# Ranking minibinder variants against a gluconate 2-dehydrogenase subunit 3 family protein

The surface this binder covers is built mostly from helices, with several loops alongside. It belongs to a gluconate 2-dehydrogenase subunit 3 family protein from Alphaproteobacteria, and the binder is a three-helix miniprotein of 68 residues.

Target sequence: MSKPATAKLSADDRAIFGAIADFLVPKTAKMPAATEVGVAAGGIDDVLKFRPDLIEDFHRGLEKAKGLTGAKAAELLFETDKDAFGAVSLAASGAYYMSPKVRQIIGYPGQESLTYDNHETPDYLTNGMLERVARRGPTYKPTPR

Starting binder sequence: DMSESEELKELFELIVGLFKFVKKQMEKKGIKSLKVVVEFNAKLAEYKDLPPEEAYQAAMKFVNDRAQ

Modelled complex:
Amino acid sequence: MSKPATAKLSADDRAIFGAIADFLVPKTAKMPAATEVGVAAGGIDDVLKFRPDLIEDFHRGLEKAKGLTGAKAAELLFETDKDAFGAVSLAASGAYYMSPKVRQIIGYPGQESLTYDNHETPDYLTNGMLERVARRGPTYKPTPR
Amino acid sequence: DMSESEELKELFELIVGLFKFVKKQMEKKGIKSLKVVVEFNAKLAEYKDLPPEEAYQAAMKFVNDRAQ
């Protein structure tokens, strides 16, 4: 089934998504919450444009989330609809980290080397990286045209 | 305009890959915790600027640290 990319999100859809996204990516001392950087206002539109295959699962997730708090909605989807949870959570994370505001914060020079507490974690990239090649699924990256 | 869109797409695909990887590893190790997913979202700030090899190794360590 082929579906056109669509960002037909009502204001209610955006509010539901924002509440879930704020639970998944909450404000911390270092980082703004998801809605503070526009994930529900415009970031989600970019995500669904890049990955229109998420649209069906995304909308189903928001439908199931109606009437719930963001936390309860996230919990419901996590427990009962892994594909919808995956679509919504990927959309939140993607929109968040693609946002100009987050990119500026993370690019702040004083944090890059101590960025995120742990430079020491990279270490068994050694020859184990070949296992991850098996995950790449598509044989070629498609030309984006 | 094209290089911006392309950079954003590449960033998003890395995030998608890392998230799918972590979700799969959590299932494999029996980690059923929404809190861990929230923690992983916070860790993505550290991973997105790493070379992909390093990003995936950091994600594996993240999961392994929480399996015990």
């Amino acid at each position: 089934m082929s579906k056109p990319a669509t960002a037909k999100l009502s204001a209610d859809d955006r509010a539901i998504f924002g509440a879930i996204a704020d639970f998944l990516v909450p404000k911390t001392a270092k980082m703004p919450a998801a809605t503070e950087v526009g994930v529900a206002a415009g970031g989600i539109d970019d995500v669904l444009k890049f990955r229109p295959d998420l649209i069906e699962d995304f909308h189903r997730g928001l439908e199931k989330a109606k009437g719930l708090t963001g936390a309860k909605a996230a919990e419901l989807l996590f427990e009962t609809d892994k594909d919808a949870f995956g679509a919504v959570s990927l959309a939140a994370s993607g929109a968040y980290y693609m946002s100009p505001k987050v990119r500026q914060i993370i690019g702040y020079p004083g944090q890059e080397s101590l960025t995120y507490d742990n430079h020491e974690t990279p270490d068994y990239l050694t020859n184990g990286m070949l296992e991850r090649v098996a995950r790449r699924g598509p044989t070629y990256k498609p030309t984006p045209r | 305009d094209m290089s911006e869109s392309e950079e954003l797409k590449e960033l998003f695909e890395l995030i998608v890959g890392l998230f799918k990887f972590v979700k799969k590893q959590m299932e494999k190790k029996g980690i059923k915790s929404l809190k861990v997913v929230v923690e992983f979202n916070a860790k993505l700030a550290e991973y997105k600027d790493l070379p992909p090899e390093e990003a995936y190794q950091a994600a594996m360590k993240f999961v392994n640290d929480r399996a015990q």

All structures and binding changes here are computed predictions, not laboratory measurements. Each variant is made from the best design so far and compared with it.

## 1. L34K

Q: How does L34K affect the binder's recognition of the target?

A: Predicted recognition suffers badly. Binder Leu34, on helix 2, nestles among target Phe23, Ala74, Glu75, Phe78 and Phe85. With lysine there, the binder cannot be placed reliably. The likely cost is burying a charge among aromatic rings, which nearby Glu75 apparently cannot offset. Leucine stays.

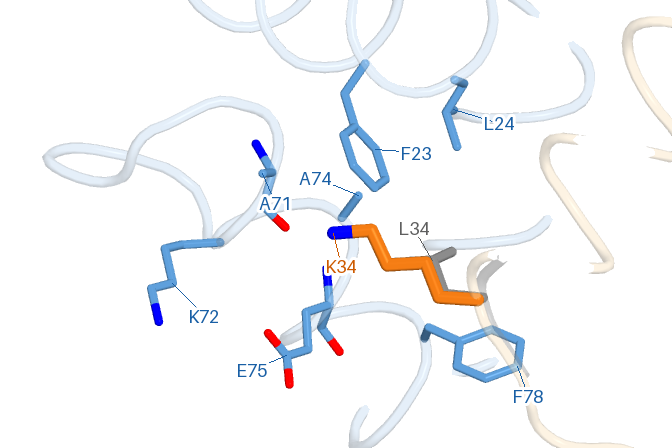
L34K laid onto the earlier pose, with the old side chain gray, the new one orange and target residues, including Phe23, Glu75 and Phe78, blue. In every panel, a dashed line is a polar contact in that particular model; the text goes by what most predictions agree on, which may be fewer bonds.

## 2. A45E

Q: Does A45E undermine what the best design so far does well?

A: Yes, it undermines predicted binding. Binder Ala45, on helix 2, lies against target Tyr97 and hydrogen-bonds to it through the backbone. The variant gives no dependable complex. Such a close approach probably leaves little room for a larger, charged side chain, and alanine is retained.

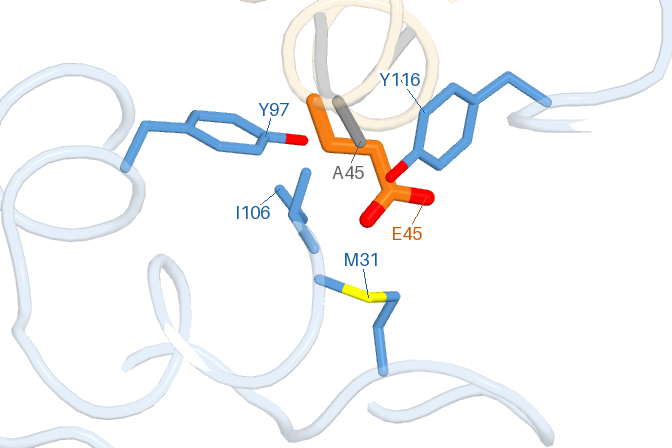
A45E laid onto the earlier pose, near target Met31, Tyr97, Ile106 and Tyr116.

## 3. L8E

Q: True or false: with L8E, the binder no longer binds as well as the best design so far.

A: False; it is predicted to bind about as well. On binder helix 1, Leu8 touches target Phe50 and Met98, whereas Glu8 forms a salt bridge with target Arg103 in a shifted pose. The charge pair may compensate for the lost hydrophobic contact. The mutation is not carried forward.

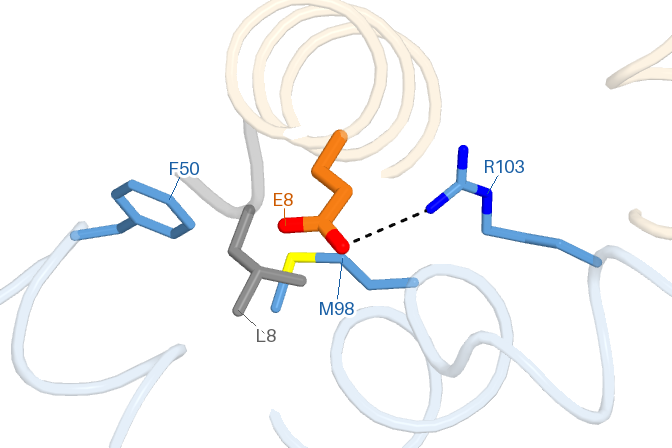
L8E beside target Phe50, Met98 and Arg103.

## 4. Q57L

Q: Does Q57L help or hurt?

A: It hurts predicted binding. Binder Gln57, on helix 3, rests against target Tyr124, and with leucine the binder's placement becomes uncertain. A polar amide may suit this spot better than a branched hydrocarbon, though the contact alone does not explain the loss. Glutamine remains.

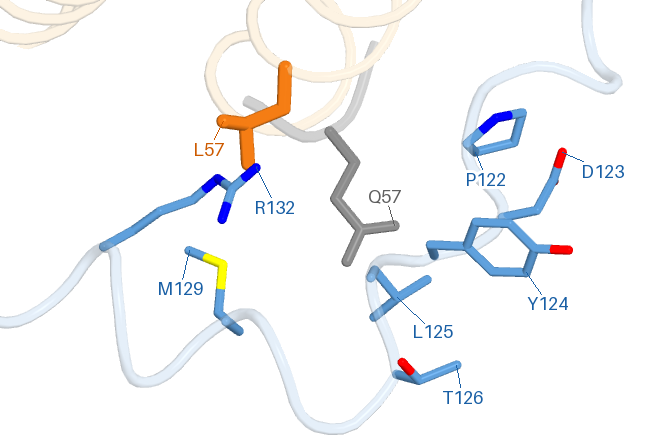
L57 of the Q57L variant laid onto the earlier pose, near target Asp123, Tyr124 and Leu125.

## 5. L34M

Q: Is binding to the target worse or better with L34M?

A: Worse, in the prediction. Binder Leu34 fits the pocket lined by target Phe23, Phe78 and Phe85, while the methionine variant has no trustworthy pose. Methionine preserves hydrophobicity, which may be why it costs less than lysine, but its flexible chain may fit less snugly in this design. Leucine is kept.

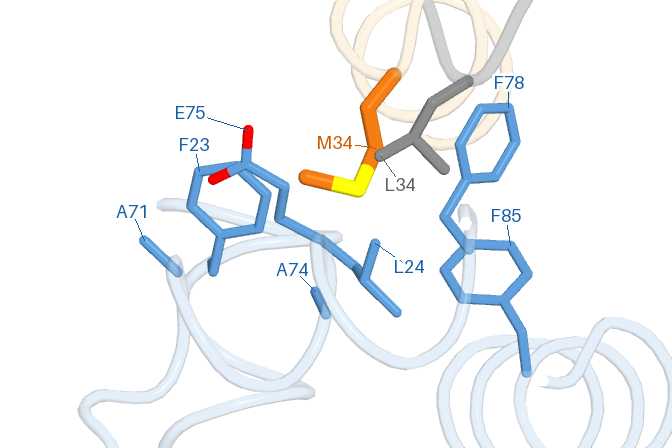
L34M among target residues including Phe23, Ala74, Phe78 and Phe85.

## 6. V16E

Q: Is the V16E variant an improvement over the best design so far?

A: Yes, a large predicted improvement. Binder Val16, on helix 1, touches target Leu90. Glu16 preserves that contact and adds a salt bridge with target Arg51. As the binder repositions, its Leu8 meets target Arg103 and its Ile15 leaves target Ser93. Glutamate seems well matched here, offering methylene groups to the leucine and a negative tip to the arginine. V16E is carried forward.

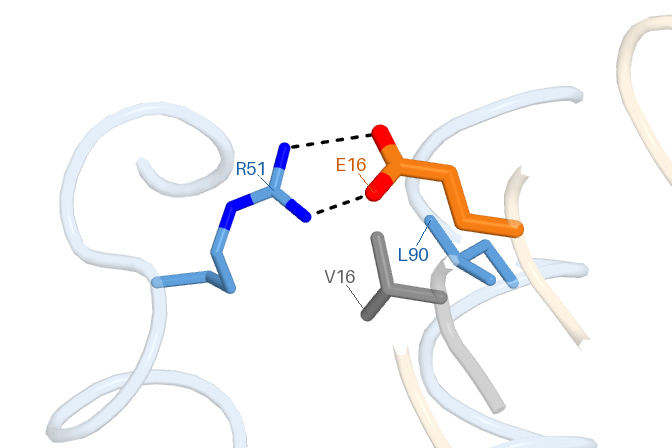
V16E with target Arg51 and Leu90.

## 7. M26E

Q: Could you help me understand the effect of M26E on target recognition?

A: Modelled recognition suffers severely. Binder Met26, on helix 1, has no consistent contact with the target, yet with glutamate no convincing complex emerges. The contacts do not explain this. One possibility is that methionine helps hold the binder's own helices together. The mutation is dropped.

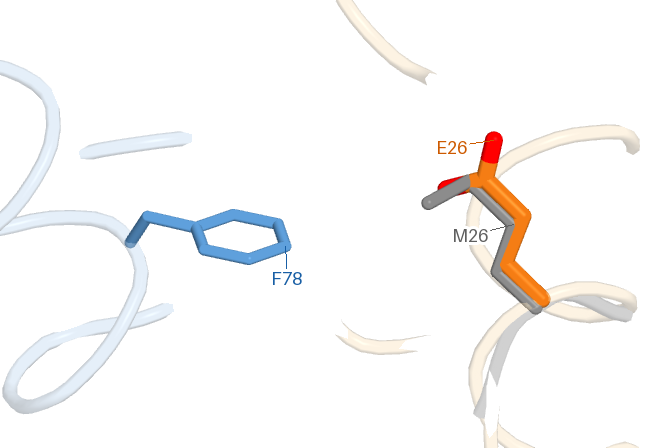
M26E laid onto the earlier pose, with target Phe78.

## 8. I15N

Q: Does I15N undermine the best design so far?

A: Yes, it greatly undermines predicted binding. Binder Ile15, on helix 1, leans on target Tyr97, and the asparagine variant cannot be positioned with confidence. A polar amide probably covers the ring poorly and is costly to shield from water without a hydrogen-bond partner. Isoleucine stays.

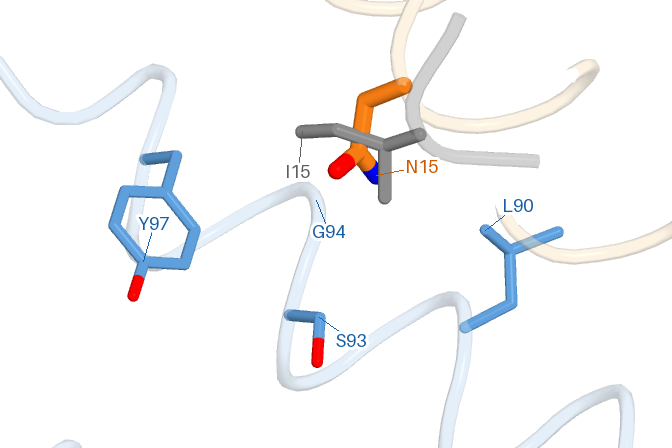
I15N laid onto the earlier pose, near target Leu90, Ser93, Gly94 and Tyr97.

## 9. E4D

Q: True or false: E4D leaves the binder binding less well than the best design so far.

A: False; it is expected to bind about as well. Binder Glu4, early in helix 1, forms a salt bridge with target Arg103, while the shorter aspartate makes no lasting target contact. This bridge therefore seems to contribute little, as is common for charge pairs exposed to water. E4D is not adopted.

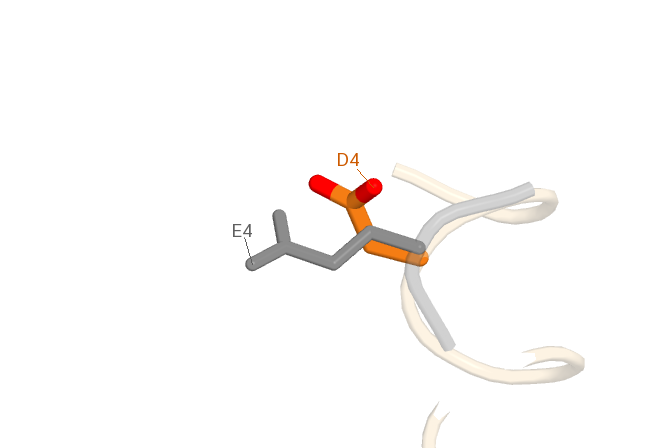
E4D with the old binder laid onto the new pose, and no target residue near enough to draw.

## 10. E16Q/K23I

Q: Does E16Q/K23I help or hurt?

A: It hurts predicted binding a great deal. Both mutations lie on binder helix 1, and the pose shifts. Gln16 still touches target Leu90, but its link to target Arg51 is a hydrogen bond in place of the salt bridge. Binder Lys23 lies along target Phe85 and hydrogen-bonds to target Ser89, whereas Ile23 only grazes Phe85. Losing the charge pair, losing lysine's reach or both could be responsible. Neither mutation is kept.

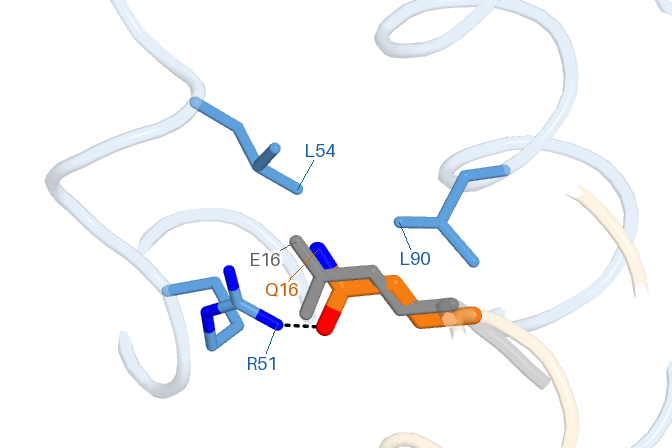
E16Q with target Arg51, Leu54 and Leu90.

## 11. S33M

Q: Is binding worse or better with S33M?

A: It is predicted to be worse. Binder Ser33 sits in the loop before helix 2, and serine and methionine alike only brush target Phe78, so the contacts offer no explanation. Serine often caps the start of a helix, a role methionine would fill poorly. Serine remains.

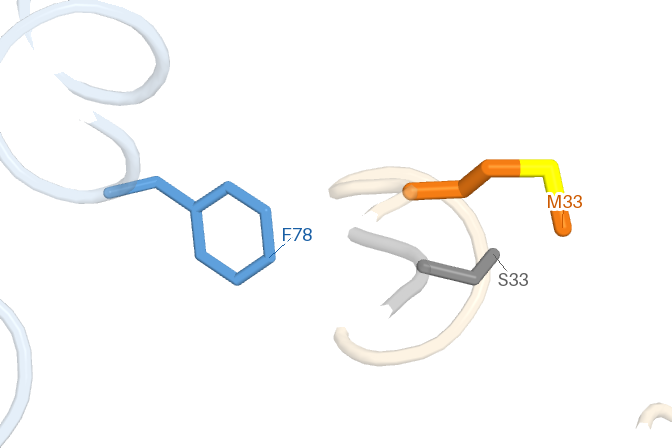
S33M near target Phe78.

## 12. F12R

Q: Is the F12R variant an improvement over the best design so far?

A: No, it is a large predicted step backward. Binder Phe12, on helix 1, is surrounded by target Val47, Phe50, Arg51, Leu90, Gly94 and Met98. Arg12 retains only Phe50 and Met98. In the altered pose, binder Leu11 reaches target Arg103, but binder Val38 loses target Pro26. Arginine probably fills this largely hydrophobic pocket poorly, and Arg51 may repel it. Phenylalanine stays.

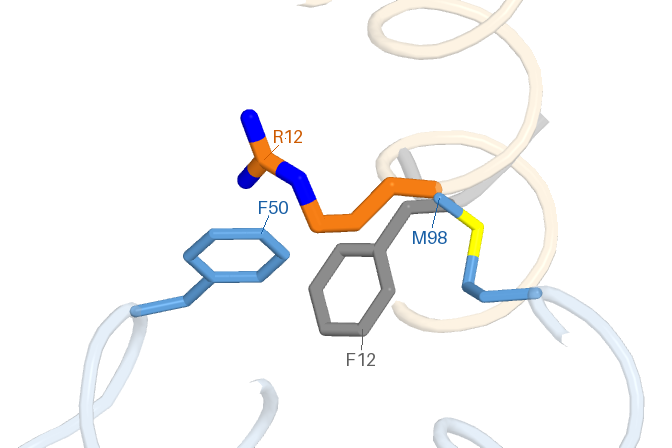
F12R with the old binder laid onto the new pose, beside target Phe50 and Met98.

## 13. K48V

Q: What does K48V do to the binder's recognition of the target?

A: Predicted recognition improves. Binder Lys48, on helix 2, contacts target Tyr97 and Ile106, while Val48 touches only Tyr97. The binder resettles, and its Leu11 exchanges target Met98 for Arg103 and Tyr108. Binder Asn41 trades packing against target Val25 for Leu24 and loses its hydrogen bond to target Ser93. A compact, uncharged side chain may suit the tyrosine ring, although the gain could also come from the wider rearrangement. K48V joins V16E in the best design so far.

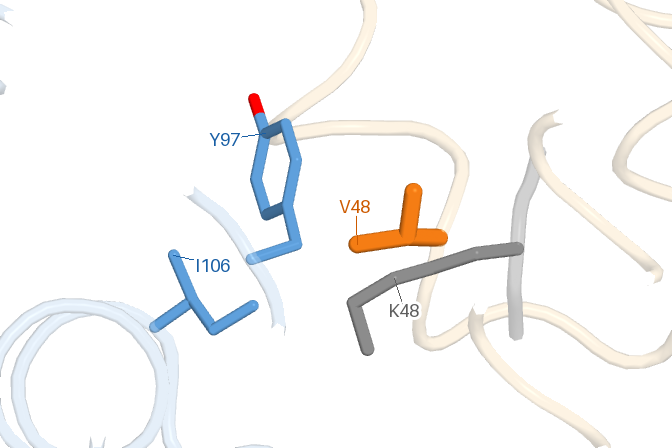
K48V with target Tyr97 and Ile106.

## 14. E7Q/L34M

Q: Does E7Q/L34M undermine what the best design so far does well?

A: No, it keeps pace in the prediction. On binder helix 1, Glu7 skims target Tyr108 and Gln111, whereas Gln7 rests on target Pro109. Binder Met34 reaches the same pocket residues as leucine. The pose moves, and binder Asn41 no longer packs against target Leu24. Since L34M alone is unfavorable in the starting design, either E7Q offsets it or the updated binder tolerates it better. The pair is not carried forward.

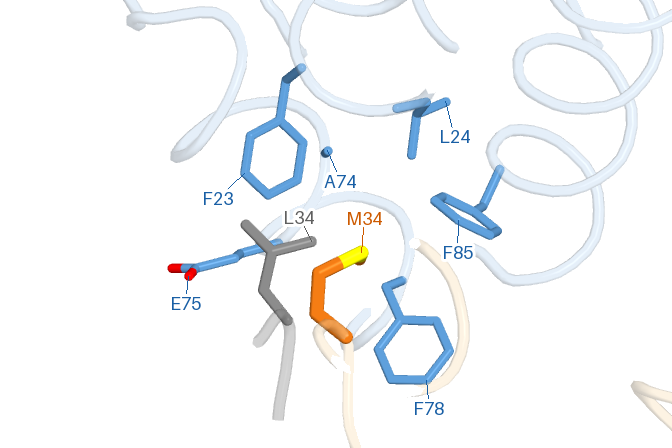
L34M among target Phe23, Leu24, Ala74, Glu75, Phe78 and Phe85.

## 15. D49V

Q: True or false: with D49V, the binder no longer holds the target as well.

A: False; computed binding is about the same. Binder Asp49, in the loop after helix 2, touches target Tyr108. Val49 meets target Ile106 instead as the pose adjusts. This looks like an even exchange of contacts, and aspartate is retained.

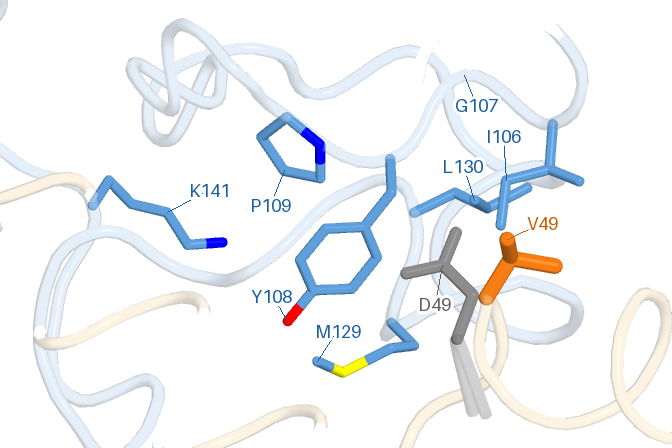
D49V near target residues including Ile106, Gly107, Tyr108 and Pro109.

## 16. F19Q/A42I

Q: Does F19Q/A42I help or hurt?

A: It helps predicted binding. On binder helix 1, Phe19 covers target Ser89, Leu90 and Ser93; Gln19 keeps Leu90 and hydrogen-bonds to Ser93. On helix 2, Ala42 has no regular target partner, but the larger Ile42 reaches target Pro26 and Thr28. Binder Leu11 also regains target Met98, while binder Asn41 gains a backbone hydrogen bond to target Tyr97 and loses its packing against Leu24. Pairing an amide with a hydroxyl and covering more of the target loop are both plausible benefits, but neither mutation is tested alone. Both are kept.

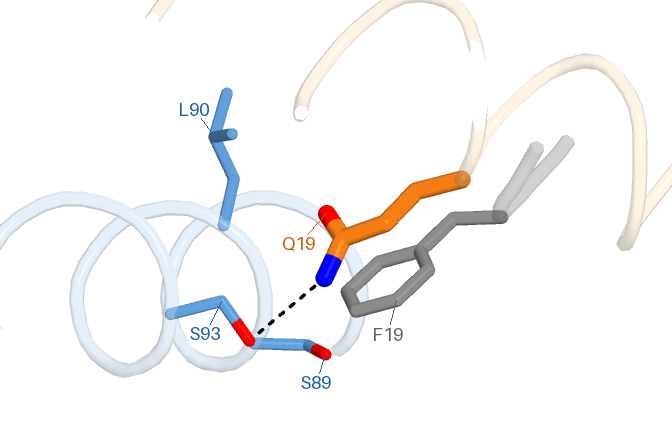
F19Q with target Ser89, Leu90 and Ser93.

## The best design overall

The top-ranked design carries V16E/F19Q/A42I/K48V. It is predicted to bind far better than the start, and its interface is modelled with confidence.

Final binder sequence: DMSESEELKELFELIEGLQKFVKKQMEKKGIKSLKVVVEFNIKLAEYVDLPPEEAYQAAMKFVNDRAQ

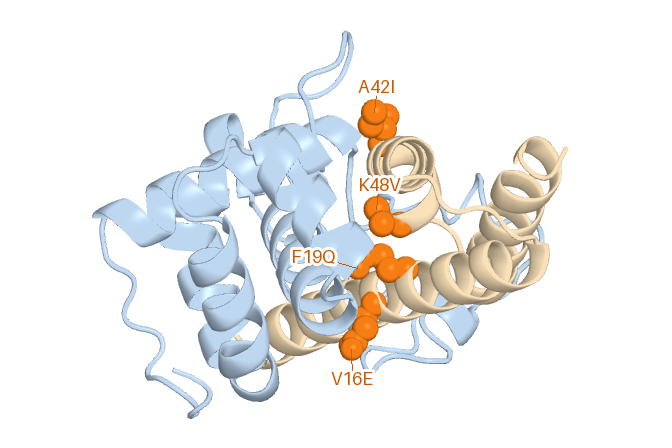
The whole final complex, with the target pale blue, the binder pale orange and the side chains that differ from the start as orange spheres.

## What this target wants from a binder

The predictions favor hydrophobic anchors on the first two helices: an aromatic ring at binder position 12 for the pocket around target Phe50 and Met98, and leucine at 34 among target Phe23, Phe78 and Phe85. Around target Tyr97, they favor nonpolar side chains such as binder Ile15, a small Ala45 and a compact Val48.

Polar groups fare well where they have a partner, most clearly glutamate at binder position 16 opposite target Arg51. Glutamine at 19, facing target Ser93, and isoleucine at 42, against target Pro26 and Thr28, are favored as a pair. Binder positions 4, 8 and 49 tolerate the substitutions tried.

The predictions argue against positive charges at binder positions 12 and 34, asparagine at 15 and glutamate at 45. They also favor keeping binder Met26, Ser33 and Gln57, a reminder that a residue with little or no target contact can still matter.